Biochemist: The target is a PIN domain-containing protein from Streptosporangiaceae, with this sequence: MIGRVLDSTALIAWARRTSPYVDAVIWSRAGHAGYIVPVVTTAPALATALAQIPGKDVPVLEALLAMDISVVDALTPGNAPGVAEVLHTAGPFAAEALTAASVVHAAHRRSLPVVTSNPFPLTRLREVEIDLIP

The starting design is a 93-residue minibinder: KRKKAENLSEGEAFDLFLELLGEFIEKFKKAKTSKEFKKAIEEFAKDMEEYFGGEEKFFLKLFLRVLDAEGDDEFIEYIIRVYELLKRRRAQQ

Predicted complex (target, then binder):
């Protein structure tokens, strides 16, 4: 069992309970004993999701982030060059691609698939393995 | 004769998790009152702590997010779909 990166669409689906598939992905990580199988997201993806969910659903998202298996990649001066490298391939769309670039960067850095219902913003930047939300 | 998950293979530990989740689903379907629903959740959380260790807060929070926000019928149908998807993922291993 390997980890997964969640983009903003996956975070929204989790918080709002719109996809049993996302629950199954997360719960399958929590069922493993003896090691941590990471659930990864990025600060830009988290911010994007928080901006789109009702306030009553925020605690649901916070519960996921409080898990020991959860990792949130911050956007820092240290990792900004790597994210910028991904952004460079967006060309004229760079300004609007930051969130997607942060997710692609996190996925490439760990060689993990991205759980998403909307893969095009990711795949137009770089080849990345997709775990598609049906 | 259940063993703690730390003494099981990865596949066996996941099978134990599915067994406990299936037991929870059956208890929840039989429940008639709010207290009975909460008891089913608490028993599942206790089983998870006993067999999987310190993840009790995680599983309790997962189930409480549904009970606080939706009716019981919607919750049970949703969790049954999650259970079926988990079984399918296990069968593909």
């Amino acid at each position: 069992m390997i980890g997964r990166v969640l983009d903003s669409t996956a975070l929204i689906a989790w918080a709002r309970r719109t996809s049993p598939y996302v629950d199954a992905v997360i719960w399958s990580r929590a069922g493993h004993a003896g090691y941590i199988v990471p659930v990864v997201t990025t600060a830009p993806a988290l911010a994007t999701a928080l901006a789109q969910i009702p306030g009553k659903d925020v605690p649901v998202l916070e519960a996921l982030l409080a898990m020991d298996i959860s990792v949130v990649d911050a956007l820092t001066p240290g990792n900004a060059p790597g994210v910028a490298e991904v952004l460079h391939t967006a060309g004229p769309f760079a300004a609007e691609a930051l969130t997607a670039a942060s997710v692609v960067h996190a996925a490439h850095r760990r060689s993990l698939p991205v759980v998403t219902s909307n893969p095009f913003p990711l795949t137009r930047l770089r080849e990345v393995e997709i775990d598609l939300i049906p | 004769k259940r063993k703690k998950a730390e003494n099981l293979s990865e596949g066996e530990a996941f099978d134990l998790f599915l067994e406990l989740l299936g037991e929870f689903i059956e208890k929840f379907k039989k429940a008639k009152t709010s207290k009975e629903f909460k008891k089913a959740i608490e028993e599942f959380a206790k089983d998870m702590e006993e067999y999987f260790g310190g993840e009790e807060k995680f599983f309790l929070k997962l189930f409480l997010r549904v009970l606080d926000a939706e009716g019981d019928d919607e919750f049970i149908e949703y969790i049954i779909r999650v259970y079926e998807l988990l079984k399918r993922r296990r069968a593909q291993q």

Where does it sit?

Structural biologist: On a largely helical surface, formed mainly by the target's stretches from Trp14 to Tyr35 and from Lys56 to Met67. All structures and outcomes here come from computational prediction, not measurement.

Biochemist: Each candidate is made from the best design so far, the incumbent, and compared with it. Is F63Y favourable or unfavourable for binding?

Structural biologist: Neither; it is predicted to be neutral, so it isn't kept. Phe63, on the binder's third helix, lies against the target's Trp27. Tyrosine adds a hydroxyl and makes no lasting contact, apparently at little cost.

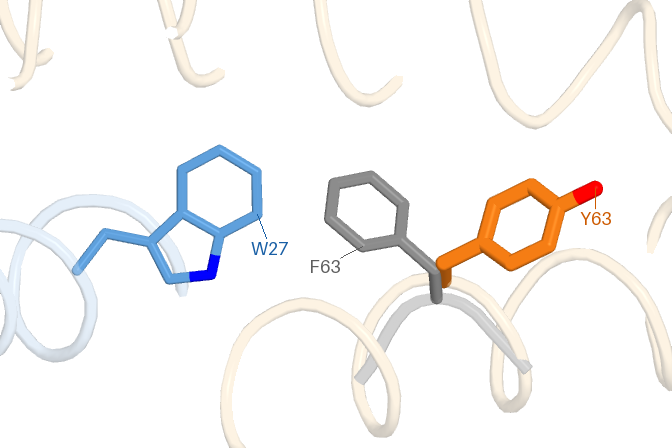
F63Y beside the target's Trp27, with the old side chain gray, the new one orange and the target's residues blue. Dashes in these pictures mark polar contacts in a single prediction; the discussion ignores those that don't recur across predictions.

Biochemist: What's the binding verdict on L86Y?

Structural biologist: Unfavourable: weaker predicted binding. Leu86, on the binder's fourth helix, nestles against the target's Ala24, Trp27 and Ser28. The tyrosine candidate can't be placed reliably, so I can only infer that the ring is too bulky there.

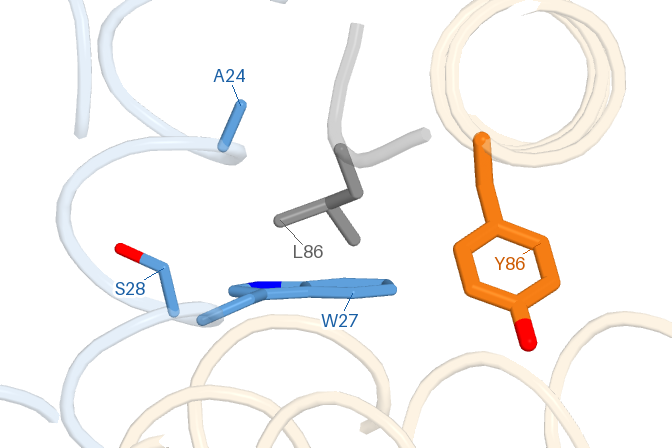
L86Y overlaid on the incumbent's pose, with the target's Ala24, Trp27 and Ser28.

Biochemist: If we introduce L62A and L86F, should we expect the binder to improve?

Structural biologist: No, expect a decline. The binder's Leu62, on helix three, normally meets the target's Trp14 and Trp27, but this candidate has no dependable bound position. Alanine may leave a gap, another ring at 86 may crowd the site, or both.

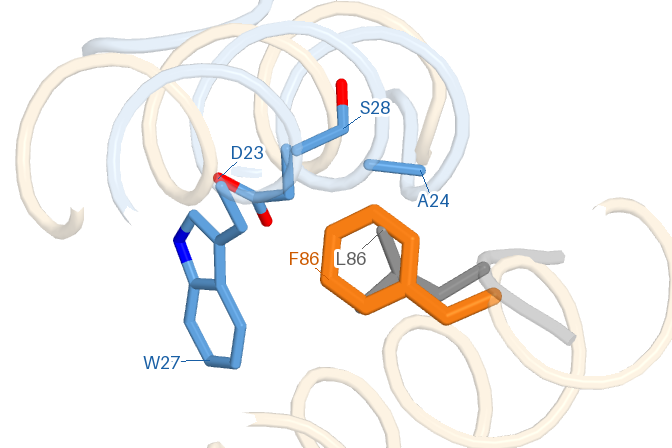
L86F overlaid on the incumbent's pose, with the target's Asp23, Ala24, Trp27 and Ser28.

Biochemist: If we swap in L21E, does the binder hold on any differently?

Structural biologist: Yes, its predicted hold weakens. Leu21, on the binder's first helix, touches the target's Trp27, and with glutamate the docking becomes uncertain. Burying a charge against that aromatic ring is probably costly.

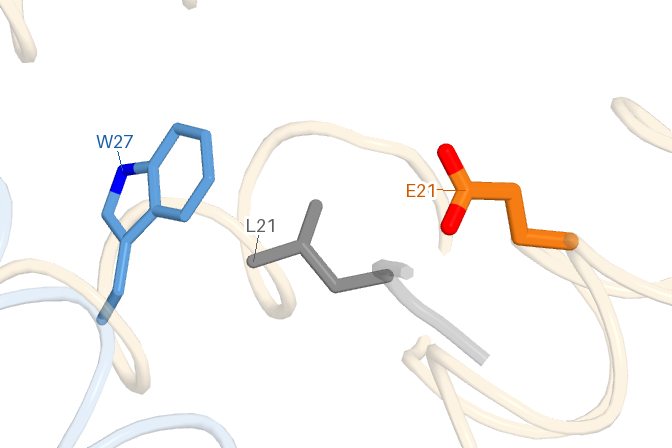
L21E superimposed on the incumbent's pose, beside the target's Trp27.

Biochemist: Rate A69W with L85K: helps, hurts, or neutral?

Structural biologist: It hurts, by prediction. The binder's Ala69, on helix three, only grazes the target's Arg17, while Leu85, on helix four, covers the target's Pro20, Tyr21 and Ala24. No trustworthy complex emerges for the pair. Lysine may suit that nonpolar patch poorly, but tryptophan's bulk could also be responsible.

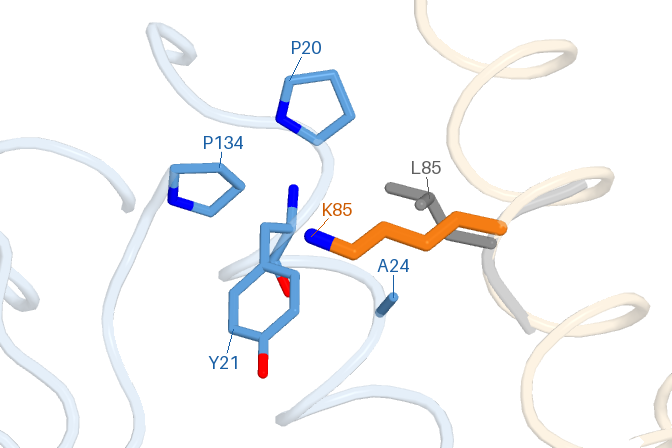
L85K overlaid on the incumbent's pose, near the target's Pro20, Tyr21 and Ala24.

Biochemist: Does R65A represent an improvement in binding?

Structural biologist: Yes, a large predicted improvement, and it becomes the incumbent. The binder's Arg65, on helix three, touches the target's Val60 but brings a positive charge close to the target's Arg17. Alanine rests against both Pro59 and Val60 of the target, and probably relieves that repulsion.

Other contacts shift too. The binder's Phe52 picks up the target's Gly34, and its Phe58 and Phe59 reach the target's Ile36. Its Ile79 leaves the target's Trp27, and its Arg89 no longer sits near the target's Arg4.

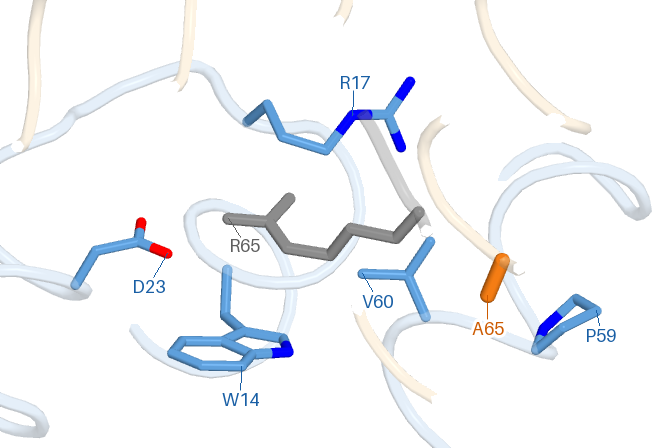
R65A among the target's Trp14, Arg17, Asp23, Pro59 and Val60.

Biochemist: Is D68R with L85A favourable or unfavourable?

Structural biologist: Strongly unfavourable in the prediction. Binder position 68, on helix three, has no stable target contact with either residue. Alanine at 85 keeps the target's Pro20 but loses Tyr21 and Ala24. The binder's Tyr78 also drops its hydrogen bond to the target's Ser19 backbone, and its Val66 leaves the target's Val60. I suspect the lost leucine packing, though neither substitution is isolated.

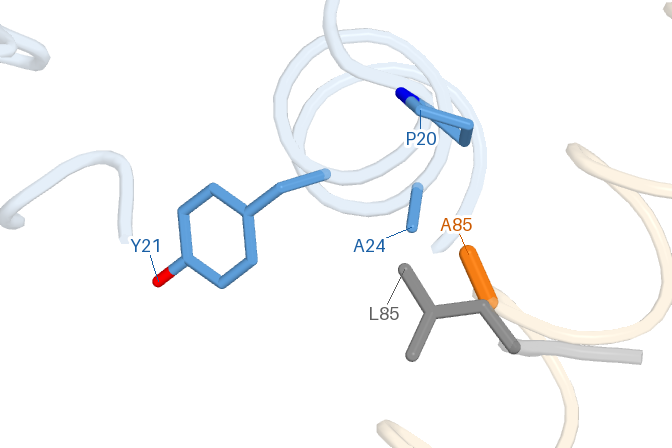
L85A with the target's Pro20, Tyr21 and Ala24.

Biochemist: What's the verdict on R81E?

Structural biologist: Indifferent: no real change in predicted binding, so the incumbent stays. At this position on the binder's fourth helix, arginine and glutamate both lean on the target's Pro20, suggesting that the sign of the charge matters little.

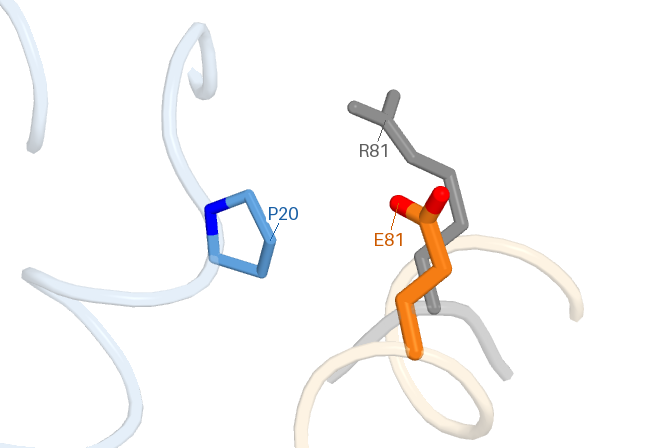
R81E next to the target's Pro20.

Biochemist: If we introduce F14Y and R89M, should we expect improvement?

Structural biologist: Yes, improvement is expected, and both are carried forward. On the binder's first helix, Tyr14 lies against the target's Ser28, as phenylalanine does. On helix four, the incumbent's Arg89 only brushes the target's Tyr21, Ala24, Val25 and Ser28; methionine just skims Ala24, which the binder's Val82 now also contacts. Shedding a charge beside a largely nonpolar patch may help, but these small shifts don't show which substitution matters.

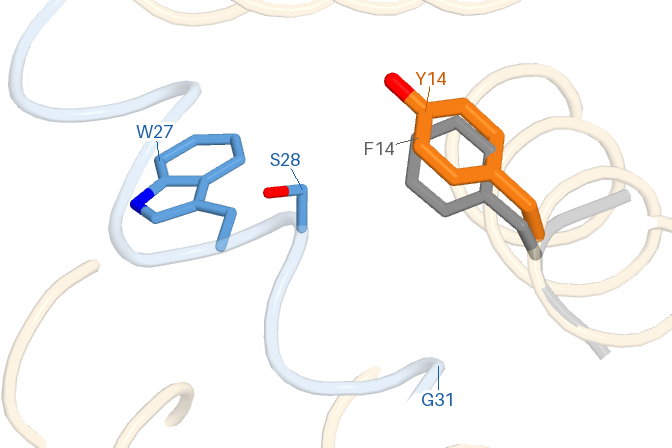
F14Y with the target's Trp27, Ser28 and Gly31.

Biochemist: With D68E swapped in, does the binder hold on any differently?

Structural biologist: Not really; the modelled hold is about the same, and the binder keeps Asp68. Glutamate carries the same charge on a longer side chain, and neither finds a steady partner on the target.

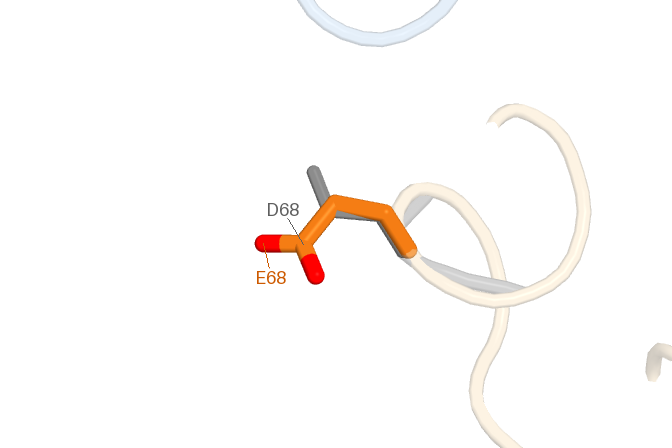
D68E, with no target residue close enough to be drawn.

Biochemist: How would you rate F58I with L62R?

Structural biologist: It is predicted to hurt badly. On the binder's third helix, Phe58 contacts the target's Trp14, Ala63 and Met67, whereas isoleucine reaches Met67 and Ile69. The binder's Leu62 fits against the target's Trp14, Trp27 and Ala63. Of those, arginine keeps only Trp14, adding a hydrogen bond to its backbone and a salt bridge to the target's Asp23. The polar gains seem not to repay the lost hydrophobic packing, though either substitution could dominate.

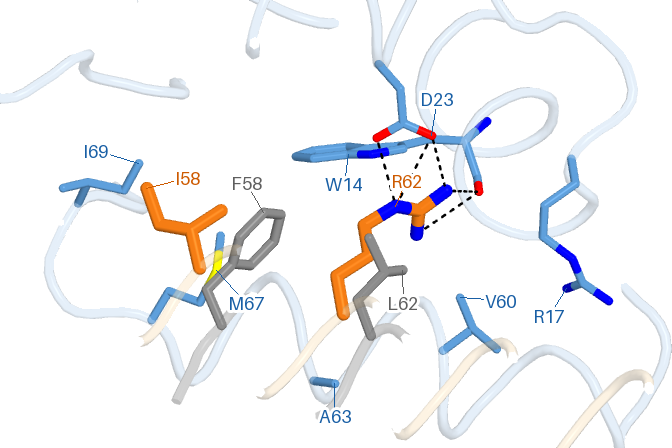
F58I and L62R amid the target's Trp14, Asp23, Ala63, Met67 and Ile69.

Biochemist: Does E55I with F58W represent an improvement?

Structural biologist: No, a large predicted regression. Glu55, in a binder loop, forms a salt bridge with the target's Arg29, while isoleucine has no persistent contact. Tryptophan at 58 retains the target's Trp14 but trades Ala63 and Met67 for Trp27 and Ile69. The missing charge pair and the larger ring are both plausible causes.

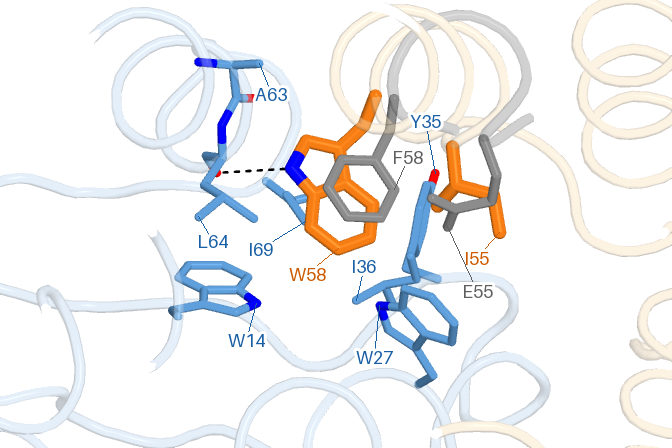
F58W and E55I with the target's Trp14, Trp27, Ala63 and Ile69.

Biochemist: Is V66I favourable or unfavourable for binding?

Structural biologist: Neither; it looks neutral in the prediction and isn't adopted. On the binder's third helix, valine and isoleucine both touch the target's Arg17 and Val60. Both branch close to the backbone, so they may present much the same surface.

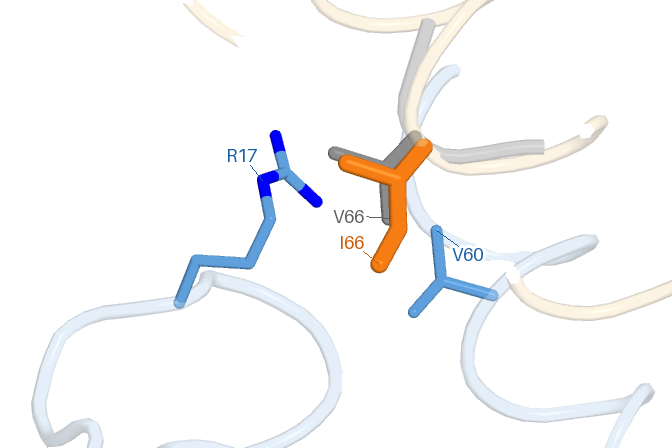
V66I beside the target's Arg17 and Val60.

Biochemist: What's the binding verdict on F59D?

Structural biologist: Unfavourable: far weaker predicted binding. The binder's Phe59, on helix three, sits against the target's Trp27. Aspartate still touches it and gains a salt bridge to the target's Arg29. However, the binder's Leu21 comes away from Trp27, and its Phe58 from the target's Trp14 and Ala63. A small charged group here probably unsettles the surrounding hydrophobic cluster.

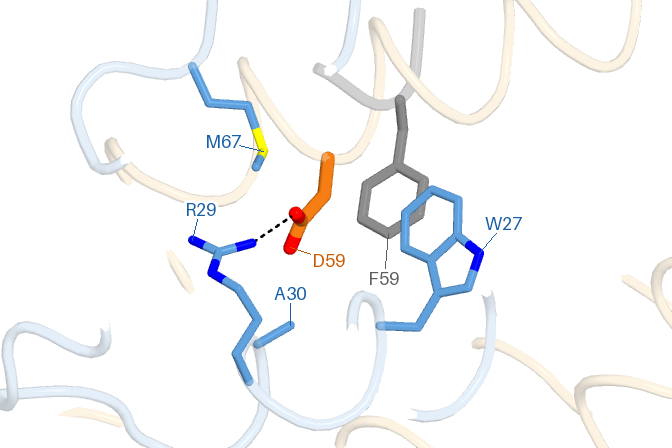
F59D with the target's Trp27, Arg29, Ala30 and Met67.

Biochemist: If we introduce E10P and E70M, should the binder improve?

Structural biologist: No, expect a steep decline. Glu10, on the binder's first helix, hydrogen-bonds to the target's His32; proline loses that contact and may distort the helix. Glu70, on helix three, forms a salt bridge with the target's Arg17; methionine still touches that arginine but can't pair with its charge. I can't separate the two effects.

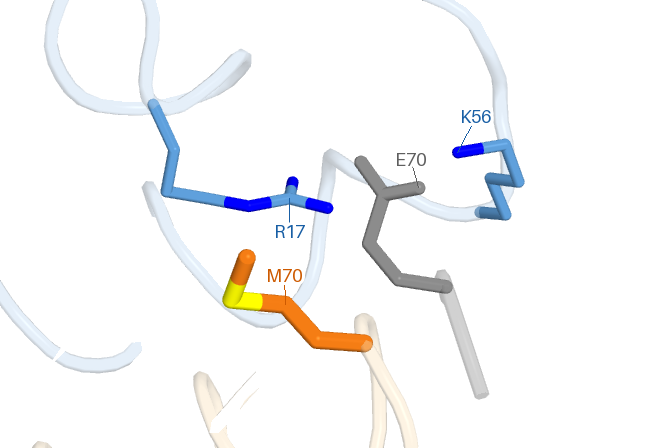
E70M near the target's Arg17 and Lys56.

Biochemist: If we swap in V66M, does the hold on the target change?

Structural biologist: Yes, it is predicted to hold on better, and this becomes the incumbent. The binder's Met66 touches the target's Arg17 and Val60, just as valine does, so the contacts alone don't explain the gain. Perhaps a flexible, unbranched chain fits more closely than valine or isoleucine can.

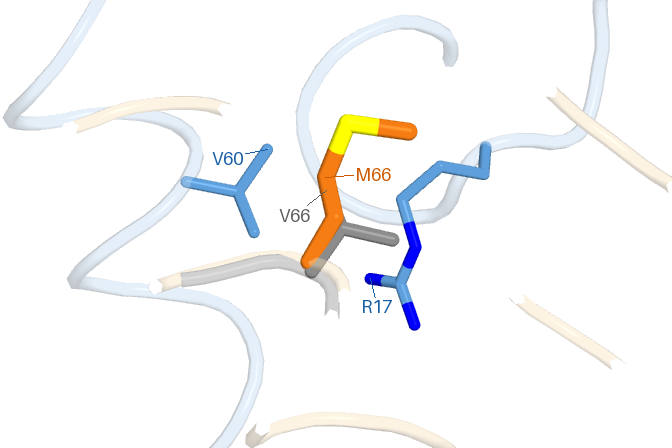
V66M beside the target's Arg17 and Val60.

Biochemist: Which design comes out best overall?

Structural biologist: The one carrying F14Y, R65A, V66M and R89M. It is predicted to bind far better than the start, with a confidently modelled interface. Its sequence is: KRKKAENLSEGEAYDLFLELLGEFIEKFKKAKTSKEFKKAIEEFAKDMEEYFGGEEKFFLKLFLAMLDAEGDDEFIEYIIRVYELLKRMRAQQ

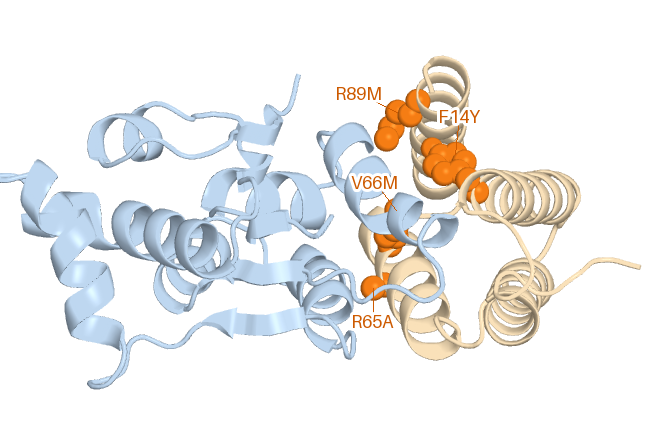
The whole final complex, with the target pale blue, the binder pale orange and the side chains that differ from the start as orange spheres.

Biochemist: So what does this target want from a binder?

Structural biologist: The predictions favour a hydrophobic centre, with the binder's Leu21, Phe58, Phe59 and Leu62 gathered around the target's Trp14 and Trp27. Alongside it, they favour leucines at binder positions 85 and 86, against the target helix that carries Pro20 and Ala24.

Near the target's Arg17 and Val60, they favour a small, uncharged residue at binder position 65 and methionine at 66. The binder's Tyr14 and Met89 are supported only as a pair. The best design also keeps Glu10, Glu55 and Glu70 facing the target's His32, Arg29 and Arg17 respectively, though none is varied alone. Binder positions 63 and 68 tolerate conservative substitutions, and 81 tolerates a charge reversal.

The predictions argue against a positive charge beside the target's Arg17, aromatic rings at binder position 86, and charged residues in the hydrophobic centre, even where they would make a new salt bridge.